# Nanobody against the molybdopterin synthase sulfur carrier subunit

## The target

The target is the molybdopterin synthase sulfur carrier subunit from an unclassified Candidatus Bathyarchaeota; the sequence may be one domain of it. Proteins of this family are small and carry sulfur for building the molybdenum cofactor.

Target sequence: MSKIKIKLLGTLKWAAGKEQQEIEAPESINVGELLESLAVNSSRMKSILGKNIIANSRPNMIILINEVEIGLLEGLNTDLLDGDTLTLIPTAHGG

The binder is a nanobody of 114 residues, numbered sequentially along the chain.

Starting nanobody: QVQLQESGGGLVQAGGSLRLSCAASGSTLSDAPMGWYRQAPGKQREFVAISAPRTIRYAGSVKGRFTISRDNAKNTVYLQMNSLEPEDTAVYYCNVLLGLTNYWGQGTQVTVSA

Predicted complex (target, then binder):
């Protein structure tokens, strides 16, 4: 199990009801898989996240691991490791 | 509350095959990443395979021998294990991550004899 800190900013903060929390994630889970899990059983989160993850060829969100944008890493395929901080910042909503 | 139930484990000779099943109840999981992990005695739990809406991934040690699949109508994920080796001996656990909450099954024992 990996301990991951999740920071949700902007409209994601309001959709989730929390700005940040720590989770235990399965080892070797990547960013894309975590985002897909966030969208399950939450239409509000799915509305914000799902279109940008599933069908989007252009990111509509800034995604950071330990303050580094995932575009400088392996994108959505970047592994989440124990002690990582994942930060999600929606760019289309301002906020 | 999501509940996961693994089945299909057992004793098999090296070179043999087993098919594990993990049935989920309490929620529809068709979009959720679901995976298989394993833990051998005295070792840390390790990743085996994951099935997500956009990707399927395997640990290097099982790639080409194991196949993960899903039956969304039955809310069930499978692990087909071929060409089994003694090193595959472990308790196999099913996992789903929903939002930020992990759910784990109780595990099913797989024992591969030389």
């Amino acid at each position: 199990m990996s301990k991951i800190k999740i920071k949700l900013l902007g409209t994601l903060k309001w959709a989730a009801g929390k700005e940040q929390q720590e989770i235990e994630a399965p080892e070797s889970i990547n960013v894309g898989e975590l985002l897909e899990s966030l969208a399950v059983n939450s239409s509000r989160m799915k509305s914000i996240l799902g279109k940008n993850i599933i069908a989007n060829s252009r990111p509509n969100m800034i995604i950071l691991i330990n303050e580094v944008e995932i575009g400088l890493l392996e994108g959505l395929n970047t592994d989440l490791l124990d002690g990582d901080t994942l930060t999600l910042i929606p760019t289309a909503h301002g906020g | 509350q999501v509940q996961l139930q693994e089945s299909g484990g057992g004793l098999v000779q090296a070179g043999g095959s087993l098919r594990l099943s993990c049935a989920a109840s309490g929620s529809t999981l068709s979009d959720a990443p679901m995976g298989w992990y394993r833990q051998a005695p005295g070792k840390q739990r390790e990743f085996v395979a994951i099935s997500a809406p956009r990707t399927i991934r395997y640990a290097g040690s099982v790639k080409g021998r194991f196949t993960i699949s899903r039956d969304n109508a039955k809310n069930t994920v499978y692990l087909q294990m071929n060409s089994l080796e003694p090193e595959d001996t472990a308790v196999y656990y099913c996992n789903v991550l929903l939002g930020l909450t992990n759910y784990w099954g109780q595990g099913t024992q797989v024992t591969v004899s030389a």

Both the complexes and the verdicts on them are computed, not measured: each mutant is judged on a predicted structure and how its interface rates. Whether any of these designs really binds is unknown.

## The site

The site combines a greasy patch with an acidic, polar rim. The target's I6, Q21, I23 and E24 lie in strands, M1, P26, E27 and S28 in loops, and E33, E36, S37 and L38 in a helix, with V40 in the loop after it.

In the starting model, the binder's CDR3 covers the patch: L100 sits among the target's I6, Q21, I23 and L38, while L98 rests on V40. From CDR2, R57 pairs its positive charge with the target's E33 and hydrogen-bonds to the backbone of S28. From CDR1, D31 forms a salt bridge with the target's K46.

## The loops around P26

The opening mutant has two replacements, P to L at position 53 in CDR2 and N to L at position 95 in CDR3. It outperforms the starting design in silico and becomes the parent. P53 rests on the target's E36; L53 instead reaches E36 through a hydrogen bond from its own backbone. N95 has only slight contact with the target's P26, whereas L95 sits firmly against it. A plausible reason is that leucine, unlike asparagine, is greasy and suits a proline neighbor. The binder's L97 also moves from S37 to P26, and W104 loses M1. The two replacements are not separated.

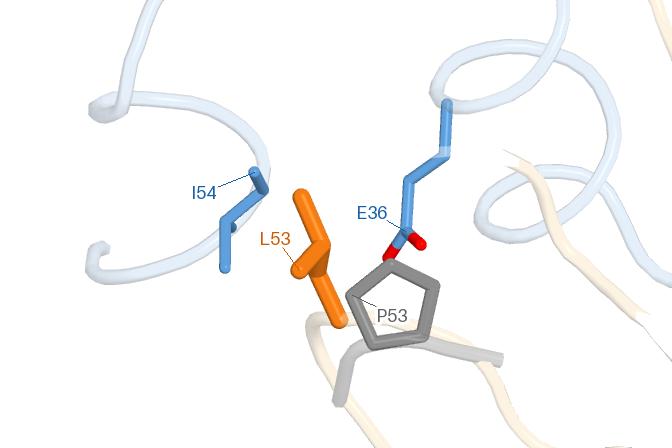
P to L at position 53, near the target's E36 and I54, with the old side chain gray, the new one orange and the target's residues blue. In every panel, a dashed line is a polar contact in that particular model; only those that persist from model to model count as bonds in the text.

The next mutant combines D to N at position 31 and P to V at position 33, both in CDR1, with L to F at position 97 in CDR3. It outperforms the parent in silico, and all three replacements are carried forward. N31 gives up the salt bridge with the target's K46, and V33 has only light contact with P26 and I29 where P33 met E33, E36 and S37. F97 goes the other way: L97 touches P26 and I29, but the phenylalanine spans I23, A25, P26, I29, L34 and S37. Its larger aromatic side chain probably helps, though the whole pose shifts and no single replacement can take the credit.

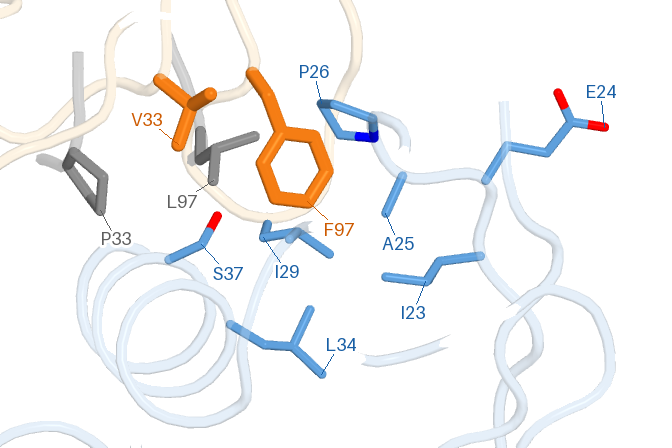
L to F at position 97 and P to V at position 33, with the target's I23, E24, A25, P26, I29, L34 and S37.

## CDR2 and the CDR3 tip

Three CDR3 replacements come together here: F to L at position 97, G to I at 99 and L to T at 100. The mutant underperforms the parent by a wide margin in silico. In the parent, F97 covers its broad patch, G99 offers a backbone hydrogen bond to the target's S37, and L100 sits among I6, I23, L34, S37 and L38. The mutant's model is too uncertain to read new contacts from. Threonine, smaller and more polar than leucine, may suit that greasy patch poorly.

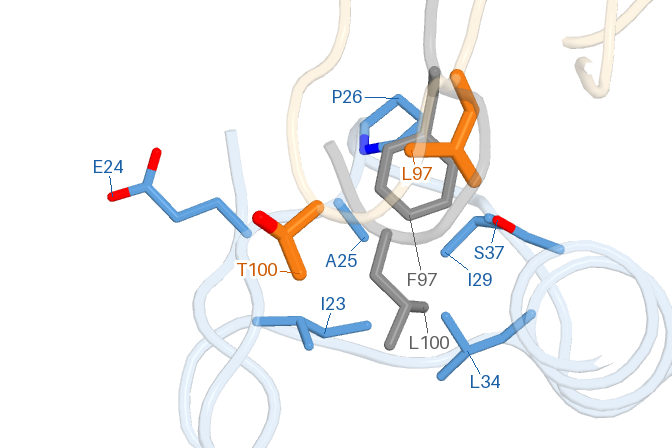
F to L at position 97 and L to T at position 100, with the target's I23, E24, A25, P26, I29, L34 and S37.

With R to H at position 57 in CDR2 and L to N at position 100 in CDR3, the mutant falls far below the parent, which it underperforms in silico. H57 still rests on the target's S28 but loses both the salt bridge with E33 and the hydrogen bond to the S28 backbone. N100 gains a side-chain hydrogen bond to S37 and keeps the backbone one, yet loses I6 and L34. Putting a polar side chain among greasy residues may contribute, but the pairing leaves the shares open.

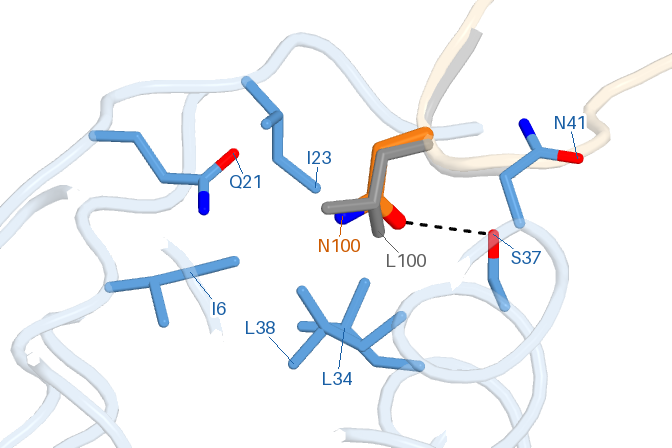
L to N at position 100, with the target's I6, Q21, I23, L34, S37, L38 and N41.

Another mutant takes A to W at position 52 in CDR2, plus F to R at 97 and L to R at 100 in CDR3. It underperforms in silico by a wide margin, and the parent stays. The parent's A52 lies against the target's E33, while F97 and L100 share the greasy patch around I23 and L34. No trustworthy arrangement emerges for the mutant. Two positive charges facing that patch are a likely burden, though the bulky W52 could matter too.

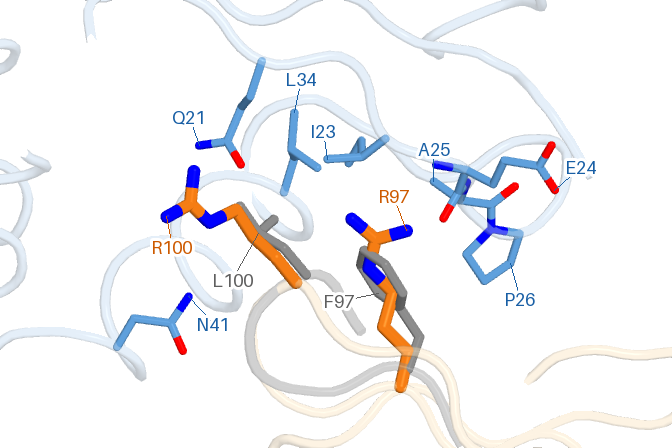
F to R at position 97 and L to R at position 100, laid onto the earlier design's pose, with the target's Q21, I23, E24, A25, P26, L34 and N41.

The following mutant has L to R at position 53 in CDR2, L to M at 98 and G to F at 99 in CDR3. In silico it underperforms the parent heavily. R53 does gain a salt bridge with the target's E36, which L53 only grazes. M98 gives up V40 for a light touch on S37; F99 now covers V40 and retains its backbone hydrogen bond to S37. The unchanged L100 loses I6 and L34, which may be part of the cost. The new charge pair evidently does not make up the difference in the prediction.

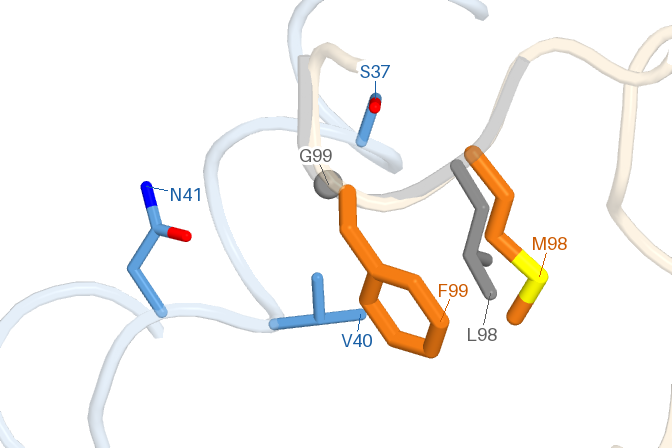
G to F at position 99 and L to M at position 98, with the target's S37, V40 and N41.

Next come two CDR3 replacements, L to I at position 95 and L to K at position 100. The parent is far ahead in silico, and this mutant is not kept. I95 turns from the target's P26 to M1. K100 finds a hydrogen bond to Q21 and keeps its backbone one to S37, but of its greasy neighbors only L38 remains. A charged lysine in place of leucine is a probable cause. Framework residue Y37 also loses its packing against the target's E27.

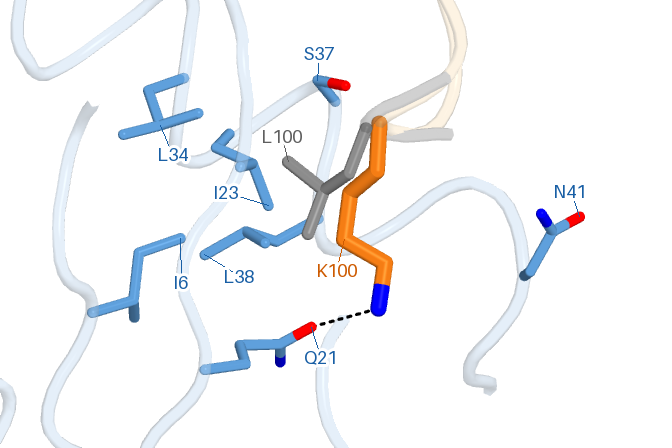
L to K at position 100, with the target's I6, Q21, I23, L34, S37, L38 and N41.

Three aromatic side chains enter at once: A to Y at position 52 and L to F at 53 in CDR2, and L to Y at 95 in CDR3. This mutant underperforms the parent in silico, again by a wide margin. Y52 adds the target's E36 to the E33 contact that A52 already has, and Y95 adds M1 to P26. F53 loses even the light touch of L53 on E36, and T55 loses its hydrogen bond to E33. These changes do not explain so large a drop.

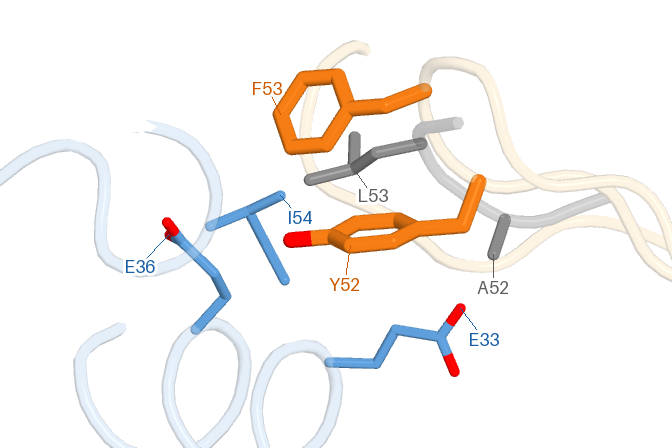
A to Y at position 52 and L to F at position 53, with the target's E33, E36 and I54.

In the same two loops, another mutant carries A to G at position 52, L to P at 53 and L to R at 98. It outperforms the parent in silico and replaces it, so P53 is back as in the starting design. G52 and P53 only brush the target's helix at E33 and E36. R98 still lies against V40, as L98 does. Elsewhere V33 gains contact with I29 and E33, while L100 lets go of L34. The V33 contacts may help, but nothing isolates the cause.

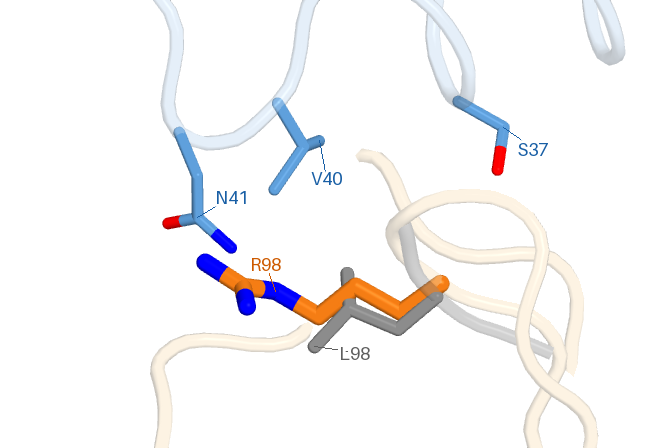
L to R at position 98, with the target's S37, V40 and N41.

## CDR1 and the E33 side

S to G at position 27 in CDR1 is paired with T to H at position 55 in CDR2. The mutant matches the parent in silico, and the parent is retained. Position 27 has no lasting contact with the target before or after. T55 makes a hydrogen bond to the target's E33; H55 only grazes E33 and N30. That bond therefore seems to matter little here, unless the other replacement masks its loss.

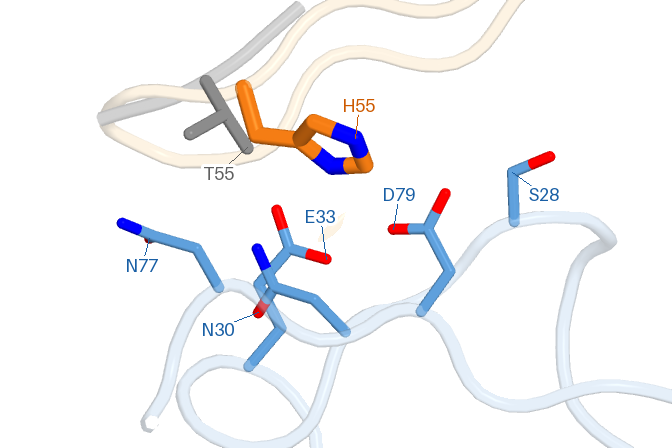
T to H at position 55, with the target's S28, N30, E33, N77 and D79.

The same T to H at position 55 appears with L to F at position 29 in CDR1. In silico this mutant, too, is level with the parent, which remains in place. Neither L29 nor F29 holds a lasting contact with the target, so the extra ring has nothing evident to act on. H55 again trades the hydrogen bond to E33 for a faint touch on E33 and N30.

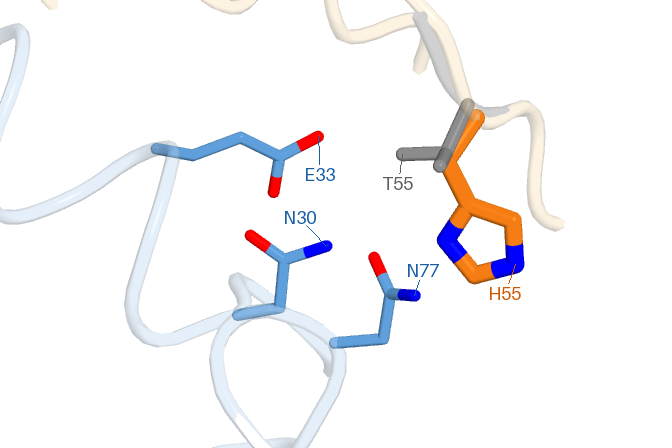
T to H at position 55, with the target's N30, E33 and N77.

R to N at position 57 in CDR2 joins L to Y at position 100 in CDR3. The mutant underperforms the parent in silico, plainly but not drastically. R57 bridges the target's E33 and D79 and hydrogen-bonds to the S28 backbone; N57 keeps only its packing against S28. An uncharged asparagine cannot replace those salt bridges, a likely part of the loss. Y100 gives up I6 but gains Q21, L34 and a hydrogen bond to the L34 backbone, while F97 loses I23.

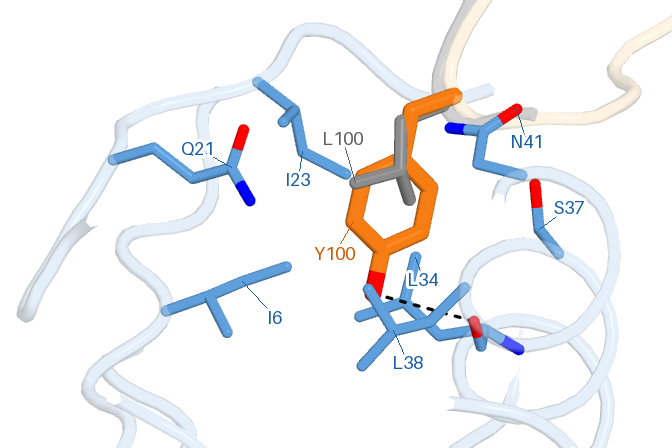
L to Y at position 100, with the target's I6, Q21, I23, L34, S37, L38 and N41.

The next mutant has L to F at position 29 and V to P at 33 in CDR1, with G to L at 52 in CDR2. It underperforms by a wide margin in silico. P33 leaves the target's I29 and E33 for S37, and L52 sits more firmly on E33 than G52 does. Y37 loses its hydrogen bond to the E27 backbone, F47 its packing on E27, and T55 its bond to E33. As F29 is also present in a mutant level with the parent, suspicion falls on positions 33 and 52, without choosing between them.

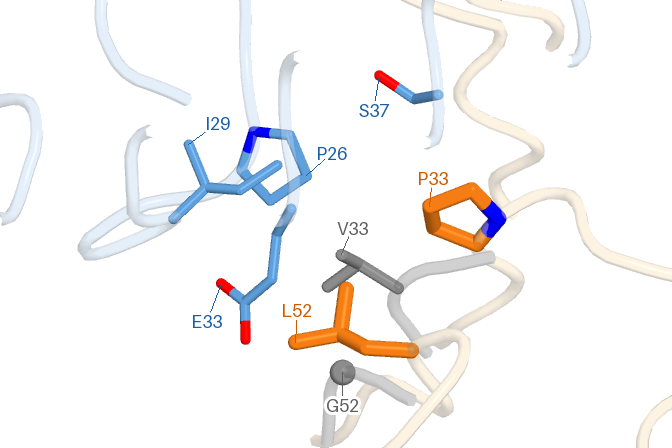
V to P at position 33 and G to L at position 52, with the target's P26, I29, E33 and S37.

## CDR3 from tip to stem

This mutant joins T to R at position 55 in CDR2 to G to F at 99 and N to L at 102 in CDR3. In silico it underperforms the parent by a plain margin. R55 gains salt bridges with the target's E33 and D79, and F99 adds V40 while keeping the backbone hydrogen bond to S37. L102 touches M1, E24, A25 and P26 but, with no polar group in its side chain, loses N102's hydrogen bond to the E24 backbone. That may be one cost; F97 also loses L34, and V33 loses I29.

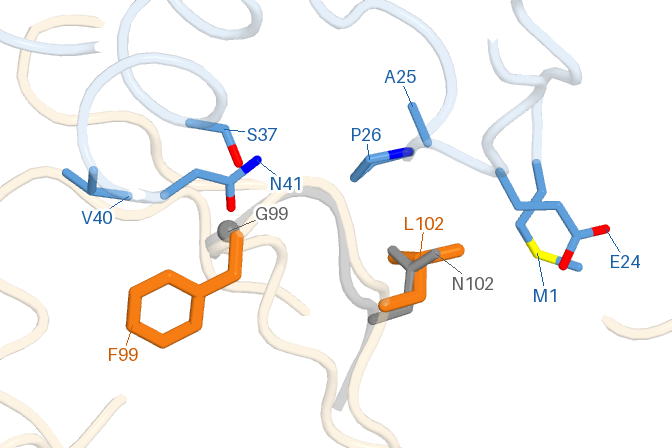
N to L at position 102 and G to F at position 99, with the target's M1, E24, A25, P26, S37, V40 and N41.

F to I at position 97 is combined with G to E at position 99. The parent wins in silico by a wide margin, so both replacements are dropped. F97 spans the target's strand, loop and helix from I23 to S37, and G99 supplies a backbone hydrogen bond to S37. The mutant's model is too unsure to show what follows. Isoleucine is greasy but smaller and not aromatic, so it may not fill the role of F97; E99 brings a new charge as well.

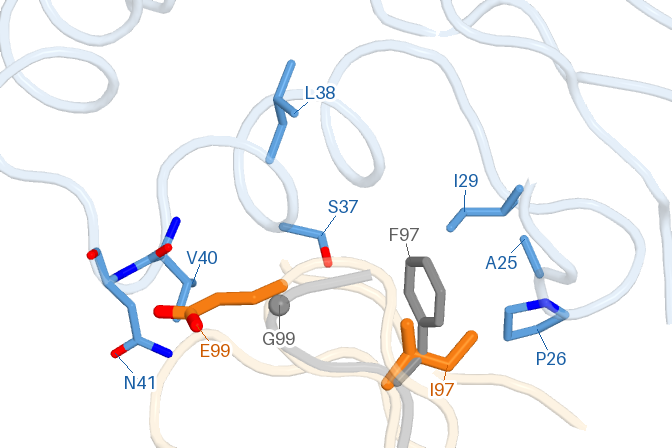
F to I at position 97 and G to E at position 99, laid onto the earlier design's pose, with the target's A25, P26, I29, S37, L38, V40 and N41.

Further along CDR3, L to I at position 95, G to Q at 99 and N to D at 102 are made together. The mutant underperforms the parent in silico, and the gap is large. The parent's L95 rests on the target's P26, G99 bonds to S37 through its backbone, and N102 meets M1 and the E24 backbone. None of the three new residues keeps a lasting target contact, and R98 loses V40. Placing a negative D102 where N102 neighbors the acidic E24 may be unfavorable.

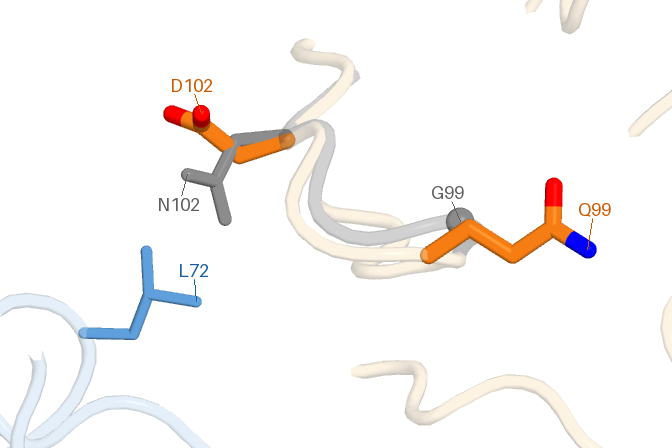
N to D at position 102 and G to Q at position 99, with the old binder laid onto the new pose and the target's L72 drawn.

V to Y at position 33 in CDR1 comes with F to V at 97 and N to H at 102 in CDR3. Here the mutant underperforms in silico by a wide margin. The parent's V33 touches the target's I29 and E33, F97 covers its broad patch, and N102 holds M1 and the E24 backbone. The prediction settles on no dependable replacement for these contacts. Valine is much smaller than phenylalanine and could leave part of the patch uncovered, but three replacements obscure the cause.

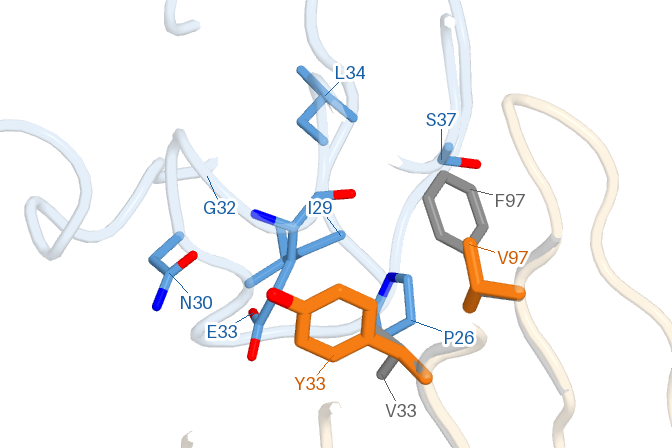
F to V at position 97 and V to Y at position 33, laid onto the earlier design's pose, with the target's P26, I29, N30, G32, E33, L34 and S37.

Another three-way mutant has V to I at position 33, G to A at 52 and F to N at 97. It falls far short of the parent, underperforming in silico. The modelled binder lands elsewhere: I33 contacts the target's V68 and L72, A52 meets E67, and N97 touches L72. Exchanging the aromatic F97 for a polar asparagine probably weakens the hold on the original greasy patch, though the other two changes may share in the move.

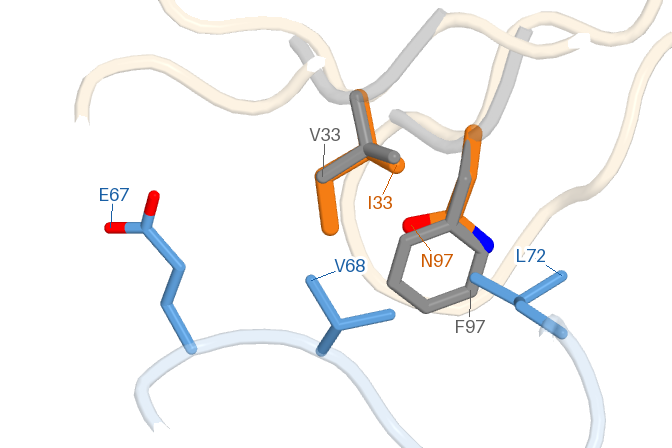
F to N at position 97 and V to I at position 33, with the old binder laid onto the new pose and the target's E67, V68 and L72.

N to Y at position 31 in CDR1 accompanies F to L at 97 and L to F at 100 in CDR3. The mutant underperforms the parent in silico by a wide margin. Y31 gains the target's V40. F100 reaches more residues than L100, including L8, A16 and M45, but loses its backbone hydrogen bond to S37. L97 keeps only S37 from the patch F97 covered, now with a backbone hydrogen bond too. The smaller leucine at 97 may explain some of the loss; a ring at 100 is no evident substitute.

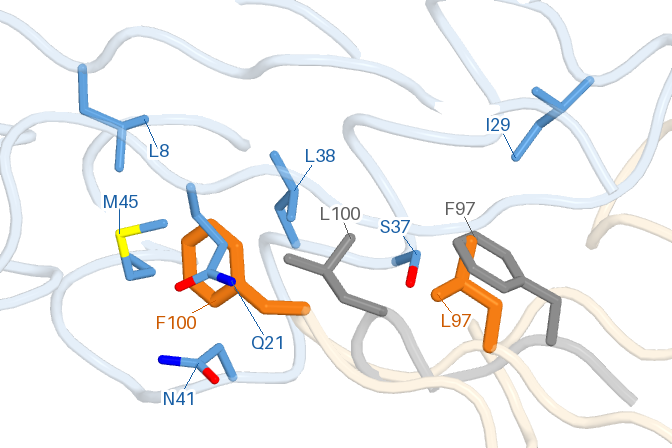
L to F at position 100 and F to L at position 97, with the target's L8, Q21, I29, S37, L38, N41 and M45.

## The whole interface

The best design is the mutant with G52, P53 and R98, built on the earlier N31, V33, L95 and F97. It outperforms the starting design by a wide margin in silico, and its predicted interface is confident.

Final nanobody: QVQLQESGGGLVQAGGSLRLSCAASGSTLSNAVMGWYRQAPGKQREFVAISGPRTIRYAGSVKGRFTISRDNAKNTVYLQMNSLEPEDTAVYYCLVFRGLTNYWGQGTQVTVSA

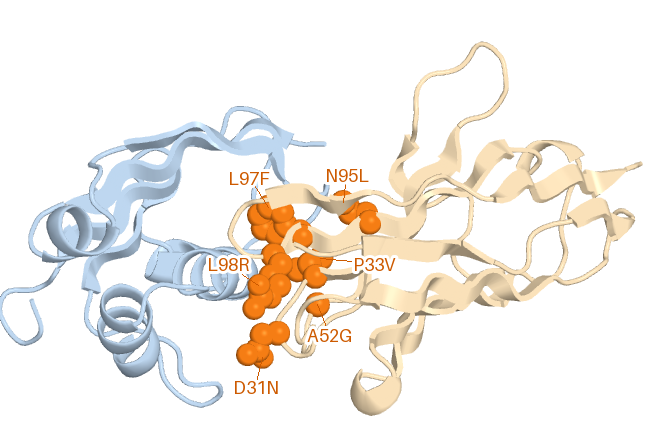
The whole final complex, with the target pale blue, the binder pale orange and the side chains that differ from the start as orange spheres.

## What this target wants from a binder

The predictions favor a greasy CDR3 core. F97 spans the target's I23, A25, P26, I29, L34 and S37, and leucine, isoleucine, valine, asparagine and arginine there all come in mutants that underperform by a wide margin. L100 fills the patch around I6, I23 and L38; polar, charged and aromatic replacements all accompany losses, with tyrosine in the mildest case. At position 95, leucine suits P26 better than the alternatives tried. These replacements always came with others, so the pattern is suggestive rather than proven.

Around that core, the predictions favor a few polar anchors: R57 for the acidic E33 and D79 and the S28 backbone, and N102 for the E24 backbone. G99 is best left as glycine, since every larger residue tried there belongs to an underperforming mutant, even when the backbone bond to S37 survives. At position 98, arginine is accepted beside V40.

On the CDR1 and CDR2 side, a modest V33 and a small G52 are favored; bulky W, Y or L at position 52 appears only in mutants that do badly. Position 55 tolerates histidine, and positions 27 and 29 seem to matter little.

What to avoid is charge or lost bulk in the greasy patch, and trust in any single new contact: added salt bridges to E33, E36 or D79 did not rescue the mutants that carried them.